Side-chain replacements in a minibinder against a bacterial globin

The target is a bacterial globin with this sequence: MKERSDAALMEATLAAVAETGIDIRHTLFERFFSAYPERHPAFLNLDAASRRMTDETLQILFGLATDEGWVWPLVAELVATHRNYGMLPTDEYDAFIDLAIDELGRAAGRAWTGAHAAAWRRQGEILKAMIRRALAEWESAMPGGRAATPA

The starting design is a 93-residue minibinder: SREELRRLFEKLIDEIEALIRIAEAEGDDKSRFFARRLRRRRGNLKMLLNELYDDDDDDDDDERIEYFYRIYKFNSKYFYELYDEFYGYLVFQ

Computed backbone of the complex, before any changes:
Amino acid sequence: MKERSDAALMEATLAAVAETGIDIRHTLFERFFSAYPERHPAFLNLDAASRRMTDETLQILFGLATDEGWVWPLVAELVATHRNYGMLPTDEYDAFIDLAIDELGRAAGRAWTGAHAAAWRRQGEILKAMIRRALAEWESAMPGGRAATPA
Amino acid sequence: SREELRRLFEKLIDEIEALIRIAEAEGDDKSRFFARRLRRRRGNLKMLLNELYDDDDDDDDDERIEYFYRIYKFNSKYFYELYDEFYGYLVFQ
Repeated sequence: MKERSDAALMEATLAAVAETGIDIRHTLFERFFSAYPERHPAFLNLDAASRRMTDETLQILFGLATDEGWVWPLVAELVATHRNYGMLPTDEYDAFIDLAIDELGRAAGRAWTGAHAAAWRRQGEILKAMIRRALAEWESAMPGGRAATPA
Repeated sequence: SREELRRLFEKLIDEIEALIRIAEAEGDDKSRFFARRLRRRRGNLKMLLNELYDDDDDDDDDERIEYFYRIYKFNSKYFYELYDEFYGYLVFQ
């Protein structure tokens, strides 16, 4: 018997959460804004943004677990997009990722074991590192310049 | 020049639109995810192109033009990488 892969454990989590019908984005964003209240005004269409950001975070984490090649160029482009529209500091990206995993585990309930938590956390740490790499590449491409601010 | 930069942005947007159509024609969940991502990238690039147009002065600041060229190169690089990954997915699905 082989240990289940991170992808298998993470897929089981997503299936369990889907069966609950719990939408984690509401509590995720409540907790995020509790930690970073100054970010609330930056979200003009919170319903659409919260659905998009939650979905993207989960899909990126699962894509990392399945070693999908599209993840890196998507994260690099996402960082560039956020620099144009109000970039979060890396600690806020880290916090959002951690909160998303926390809320996913809460929603999964009994299906969430130490092995599941470890799988999601490993991929979460990889994503955090990937965001830092993307930021470094953006800064290297734009030396001395600020991210564009609309005039 | 500003006009050359406009052409580069417009060409990239057109290529993104073409890939969106391919992804929408496939219609499966993964292709729809790529299409949504590409539509967001297209929207961002269109906003940047409008920013370039909205400068009422015809004065081309070299620093500003270089900044937009760097944005173009960064976006073009990662669009091409995503393009290759998507076509790989279509071939091996």

The binder meets the site with its second and third helices. The second faces the target's acidic D55, E56 and E77 and its hydrophobic W70 and L74. The third runs from target W70 and P73, past A76, A80 and W138, to a loop containing M142. All structures and binding effects here are computed estimates that only experiments could confirm. Each step makes one or two replacements in the baseline, the best design so far.

The first step, F68Y, is predicted to strengthen binding. Binder F68, in the third helix, has no stable contact, and the tyrosine only grazes target R83. Elsewhere, binder N44 gains a hydrogen bond to target T81, while binder I71 and L82 settle against target R83 and P73, respectively. The benefit may therefore come from a small shift in how the binder sits. Y68 joins the baseline.

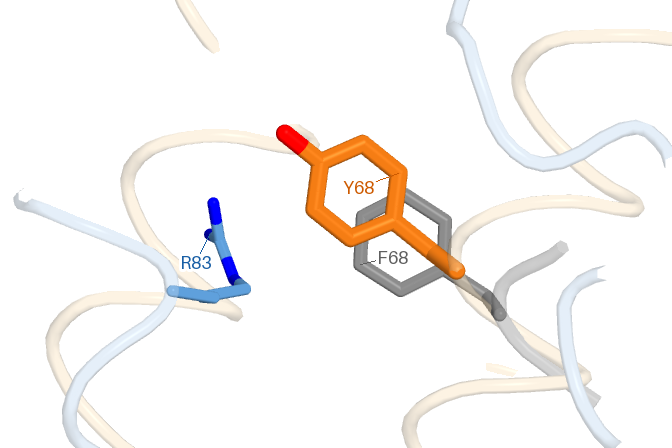
F68Y near target R83, with the old side chain in gray, the new one in orange and target residues in blue. Each close-up shows one of several predicted models, with close polar atoms joined by dashes; the text counts only contacts that most of the models share.

With E51R and Y67F together, predicted affinity is much lower. In the baseline, binder E51 forms a salt bridge with target R83, and binder Y67 lies against target M142 and A147. The variant cannot be placed reliably on the target. Reversing a charge opposite an arginine is a plausible cause, but the lost tyrosine hydroxyl could also matter. Neither replacement is kept.

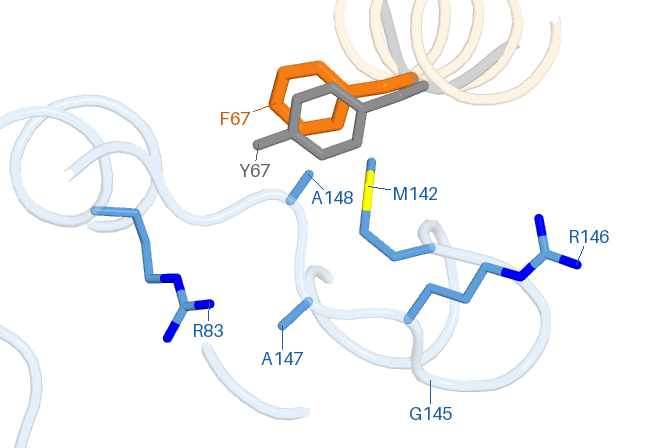
Y67F with target R83, M142, R146 and A147.

The pair F33Y and D54E is strongly disfavored by the calculation, which finds no convincing bound arrangement. Binder F33, in the second helix, nestles among target E56, Q59, W70 and L74, where an added hydroxyl may be hard to accommodate. Binder D54 sits in a loop without a lasting contact, although its role is not tested separately.

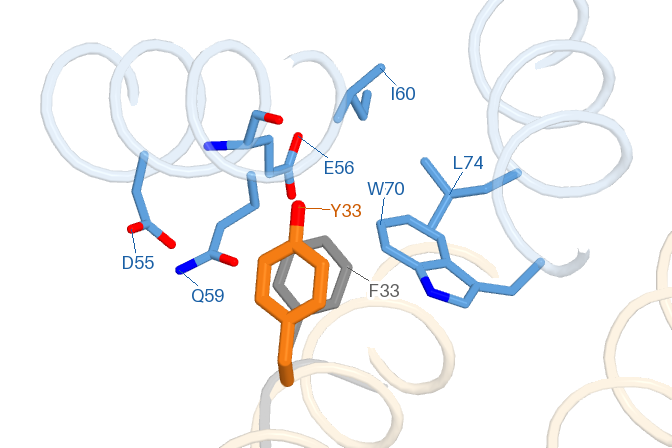
F33Y, overlaid on the baseline pose, among target E56, Q59, W70 and L74.

Next, Y78F with E81Q is computed to be favorable. Binder F78 gives up the tyrosine's hydrogen bond to target E137, keeps its contacts with target W72, P73 and A76, and reaches target E77. Binder Q81 touches target P73 just as the glutamate did. Binder L48 and I71 lose contact with target R83. A less polar ring may suit this largely nonpolar patch, and removing a negative charge may suit the acidic surroundings, but the two effects cannot be separated. Both replacements enter the baseline.

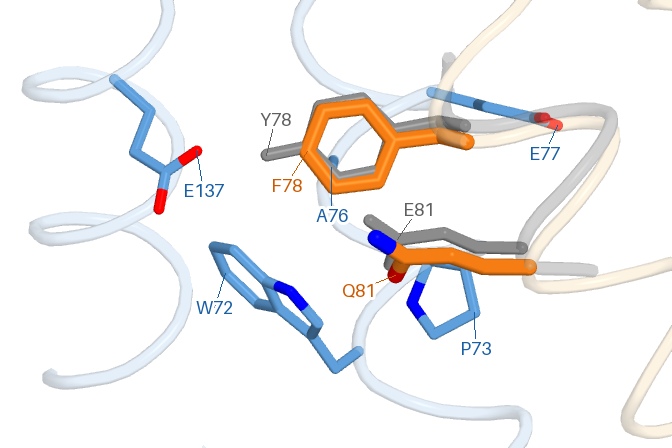
Y78F and E81Q beside target W72, P73, A76, E77 and E137.

Combining R37F and E85M is expected to hurt considerably. Binder R37 rests against target L74 and forms a salt bridge with target E56, though it also lies near the positive target R52. Binder E85 touches target G69 and W70. Both new side chains are nonpolar and cannot replace the salt bridge, but the variant's placement is too uncertain to show what goes wrong. The baseline stands.

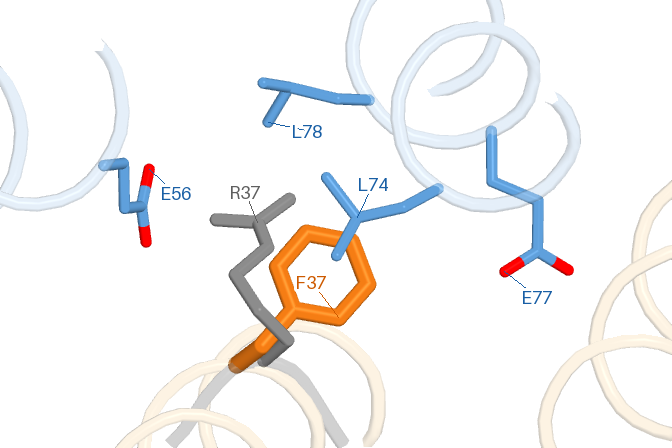
R37F with target E56, L74, E77 and L78.

On its own, Y67W is predicted to weaken binding sharply. The tryptophan still meets target M142 but loses the tyrosine's contact with target A147, and the salt bridge between binder R36 and target D55 disappears. The larger ring may fit the loop poorly and disturb distant parts of the interface. Y67 stays.

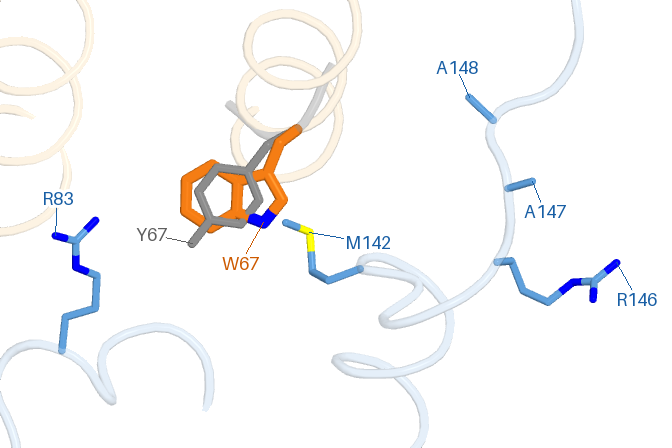
Y67W beside target M142, R146 and A147.

The single replacement F33M is computed to be highly unfavorable, and the model no longer settles on a binding mode. Methionine is hydrophobic, but it is flexible and lacks the flat face that phenylalanine offers to target W70 and L74. This suggests that the position needs a particular shape as well as nonpolar character.

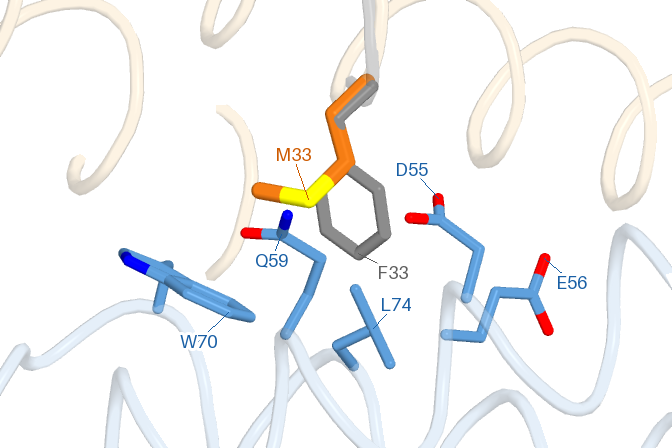
F33M, overlaid on the baseline pose, near target Q59, W70 and L74.

For R64V with F78M, predicted affinity falls steeply and the docking becomes uncertain. Binder R64 has no persistent contact, whereas binder F78 covers target W72, P73, A76 and E77. Losing that ring is the more obvious explanation, although valine is a poor helix former and could unsettle the third helix. Both are dropped.

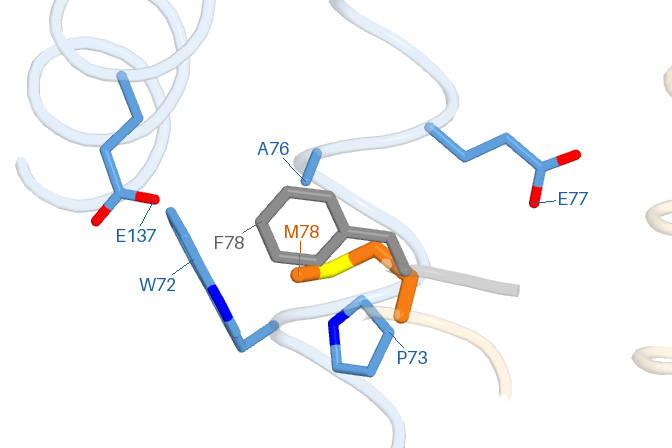
F78M with target W72, P73, A76 and E77.

The calculation strongly disfavors M47V with F74I and yields no trustworthy complex. Binder M47 only brushes target Y85, but binder F74 sits among target A80, E137, W138 and A141. A shorter, branched isoleucine probably cannot fill the same space, though either replacement could contribute. The baseline is unchanged.

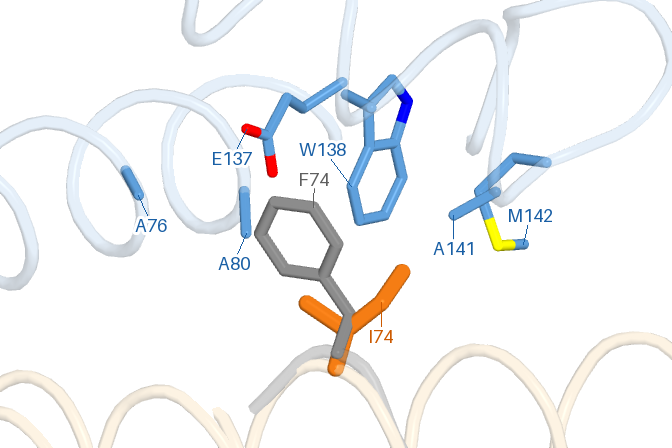
F74I, overlaid on the baseline pose, among target A80, E137, W138 and A141.

F33Y returns with R41K, and the pair is expected to hurt badly, leaving the binder's position unresolved. Binder R41 forms a salt bridge with target E77 and hydrogen bonds to that residue's backbone and to target T81. Lysine keeps the charge but has a different reach and geometry. Because both variants containing Y33 fare poorly, suspicion falls on the tyrosine, although it is never tested alone.

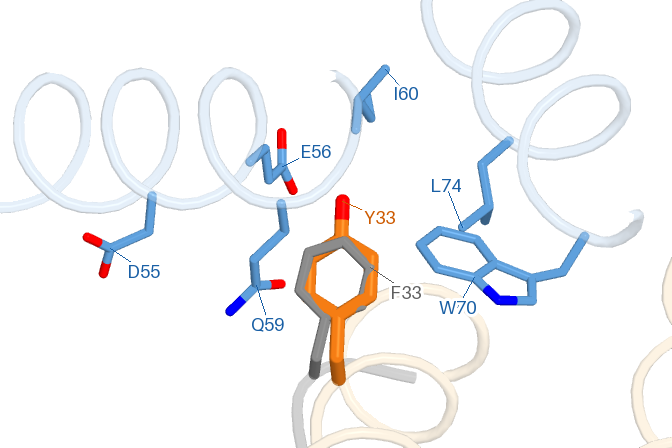
F33Y with target E56, Q59, W70 and L74.

R41Q alone leaves predicted affinity essentially unchanged. The glutamine still leans against target E77 but makes neither the salt bridge nor the hydrogen bonds. These exposed interactions may add little, since water competes for the same groups. With no clear gain, the baseline keeps R41.

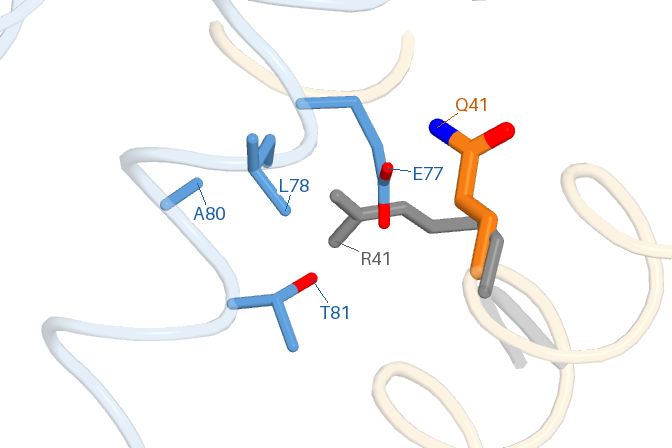
R41Q beside target E77, A80 and T81.

F74N is predicted to weaken binding greatly, and no dependable complex emerges. A small polar amide replaces the ring that lay against target A80, W138 and A141. This replacement isolates the position and, in line with the isoleucine variant, suggests that the patch needs a broad hydrophobic side chain.

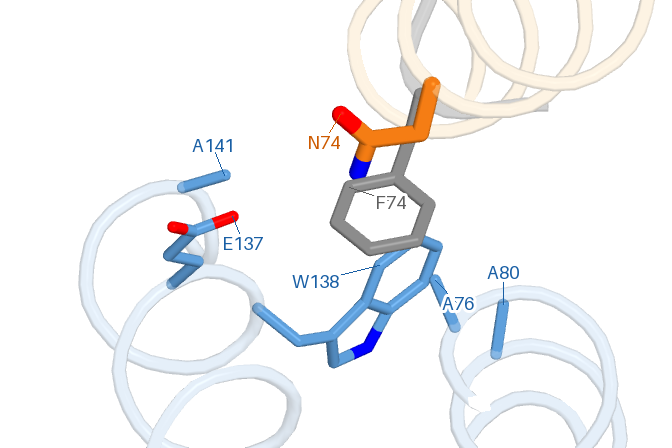
F74N among target A80, E137, W138 and A141.

Together, F33P and M47A are computed to be very unfavorable, with no well-defined docking. Proline removes the ring that meets target W70 and L74 and is also likely to distort the second helix. Alanine trims a side chain with only a marginal contact to target Y85, so its share is probably smaller, though unknown. Neither is retained.

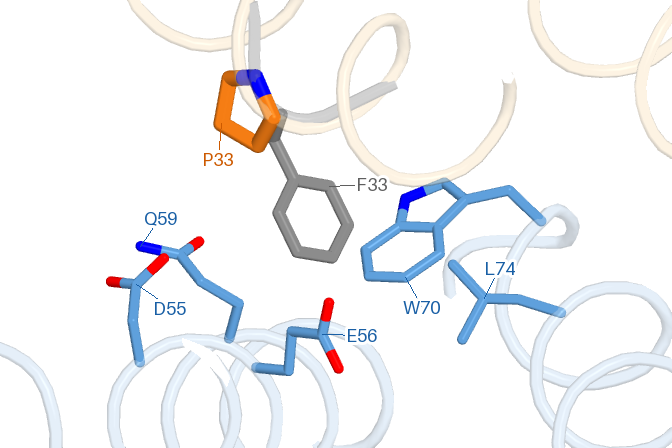
F33P, overlaid on the baseline pose, near target Q59, W70 and L74.

Predicted affinity is lower for N44H with R70A. Binder N44 only skims target T81 in the baseline, and the histidine instead touches and hydrogen bonds to target N84. Binder A70 keeps contact with target M142 but loses the arginine's hydrogen bond to the backbone of target A141. That loss may outweigh the gain, a reminder that a new hydrogen bond does not guarantee a better design. The pair is set aside.

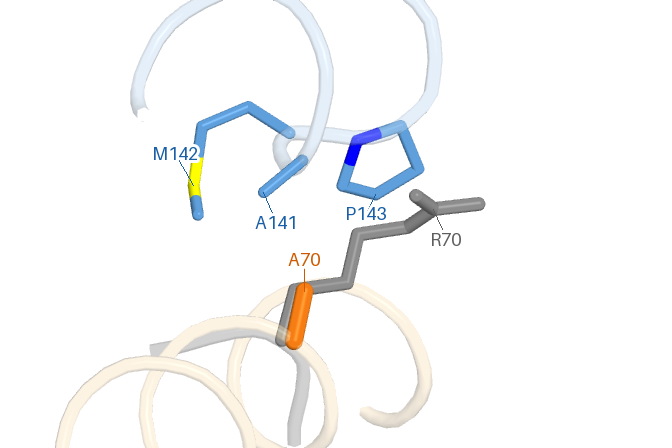
R70A beside target A141, M142 and P143.

R37A with E85D is expected to hurt substantially. Binder A37 loses the salt bridge and keeps only faint contact with target E56 and L74. Binder D85 still touches target G69 and W70 and adds a hydrogen bond to the W70 backbone. The space left by the arginine is the likelier problem, although the aspartate is not tested separately. The baseline holds.

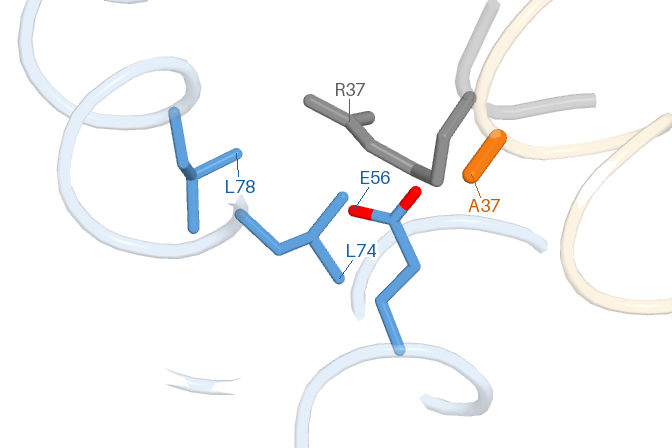
R37A with target E56, L74 and L78.

R40Y with Y67L is heavily disfavored by the calculation, and the binder's placement becomes unreliable. Binder R40 lies against target R52, so tyrosine might relieve a repulsion between like charges. Leucine, however, removes the aromatic ring that meets target M142 and A147. Any benefit at position 40 cannot be judged from this pair, which is discarded.

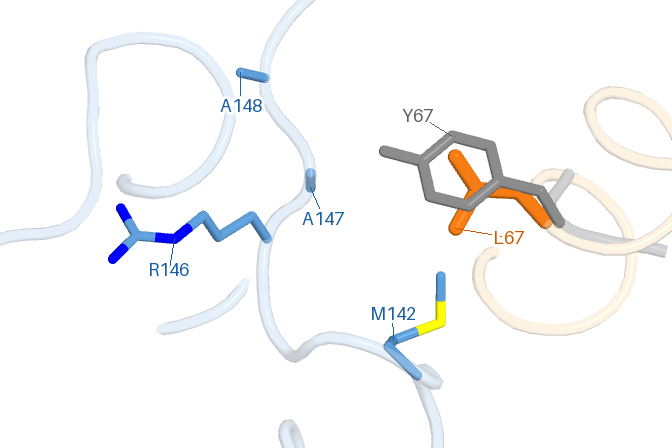
Y67L, overlaid on the baseline pose, near target M142, R146 and A147.

Making Y67M and R70W together is predicted to weaken binding severely, again without a credible complex. Both binder positions face target M142. The pair removes the tyrosine ring and the arginine that hydrogen bonds to the backbone of target A141. The loop appears to need more than hydrophobic bulk, and both original residues stay.

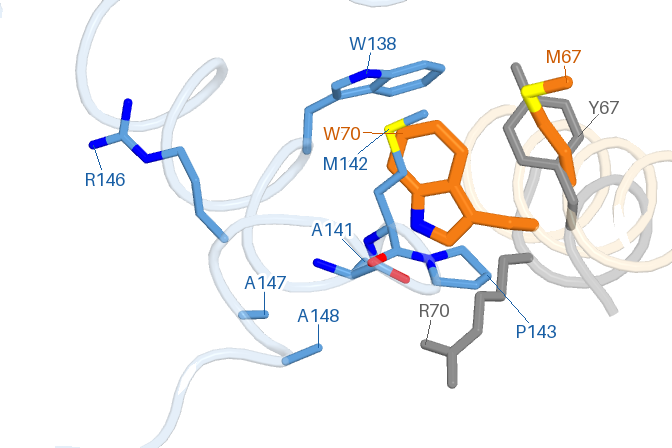
R70W and Y67M beside target A141, M142, P143 and A147.

R37H with E85Y is favored by the calculation. Binder H37 gives up the salt bridge to target E56 but no longer crowds target R52, and it lies against target L74 and L78 while hydrogen bonding to target E77. Binder Y85 keeps the contacts with target G69 and W70 and adds a hydrogen bond to target E68. Each ring offers both surface contact and hydrogen bonding, a combination missing from the earlier replacements at these positions. That may explain the shared gain, and both join the baseline.

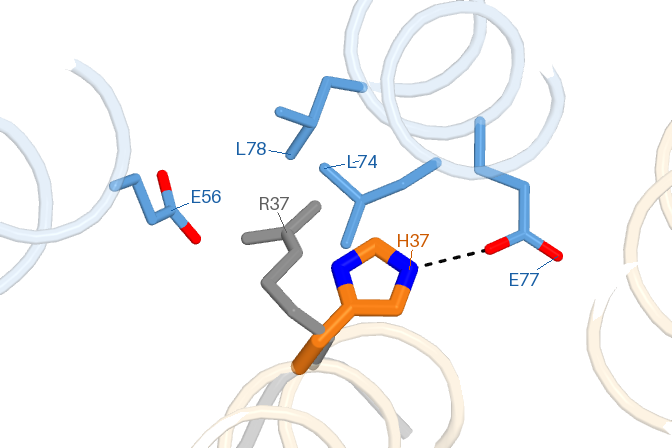
R37H among target E56, L74, E77 and L78.

The best design carries R37H, F68Y, Y78F, E81Q and E85Y. It has a confidently modelled interface and a much higher predicted affinity than the starting design. Its sequence is: SREELRRLFEKLIDEIEALIRIAEAEGDDKSRFFARHLRRRRGNLKMLLNELYDDDDDDDDDERIEYYYRIYKFNSKFFYQLYDYFYGYLVFQ

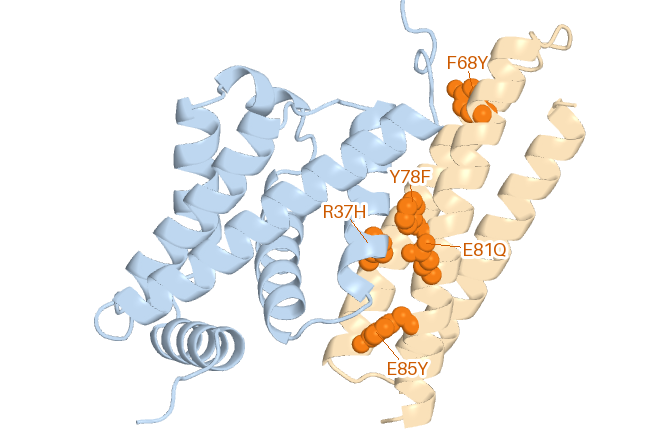
The final complex, with the target in pale blue, the binder in pale orange and the side chains that differ from the start as orange spheres.

For this target, the predictions favor a binder anchored by aromatic rings of the right size. The clearest cases are F33 against target W70 and L74, F74 against target A80 and W138, and Y67 against the target's M142 loop. Phenylalanine also appears to suit binder position 78, over target W72, P73 and A76.

Around these anchors, the predictions favor keeping binder R70 near the backbone of target A141 and using tyrosine at position 68. They also favor H37 paired with Y85, rings that can hydrogen bond to target E77 and E68, and a neutral Q81 alongside F78. Binder position 41 accepts glutamine, so its charge seems dispensable. The changes to avoid are swapping anchor rings for flexible, small or polar side chains, enlarging Y67 to tryptophan and, less certainly, adding a hydroxyl to F33 or shrinking position 37 to alanine.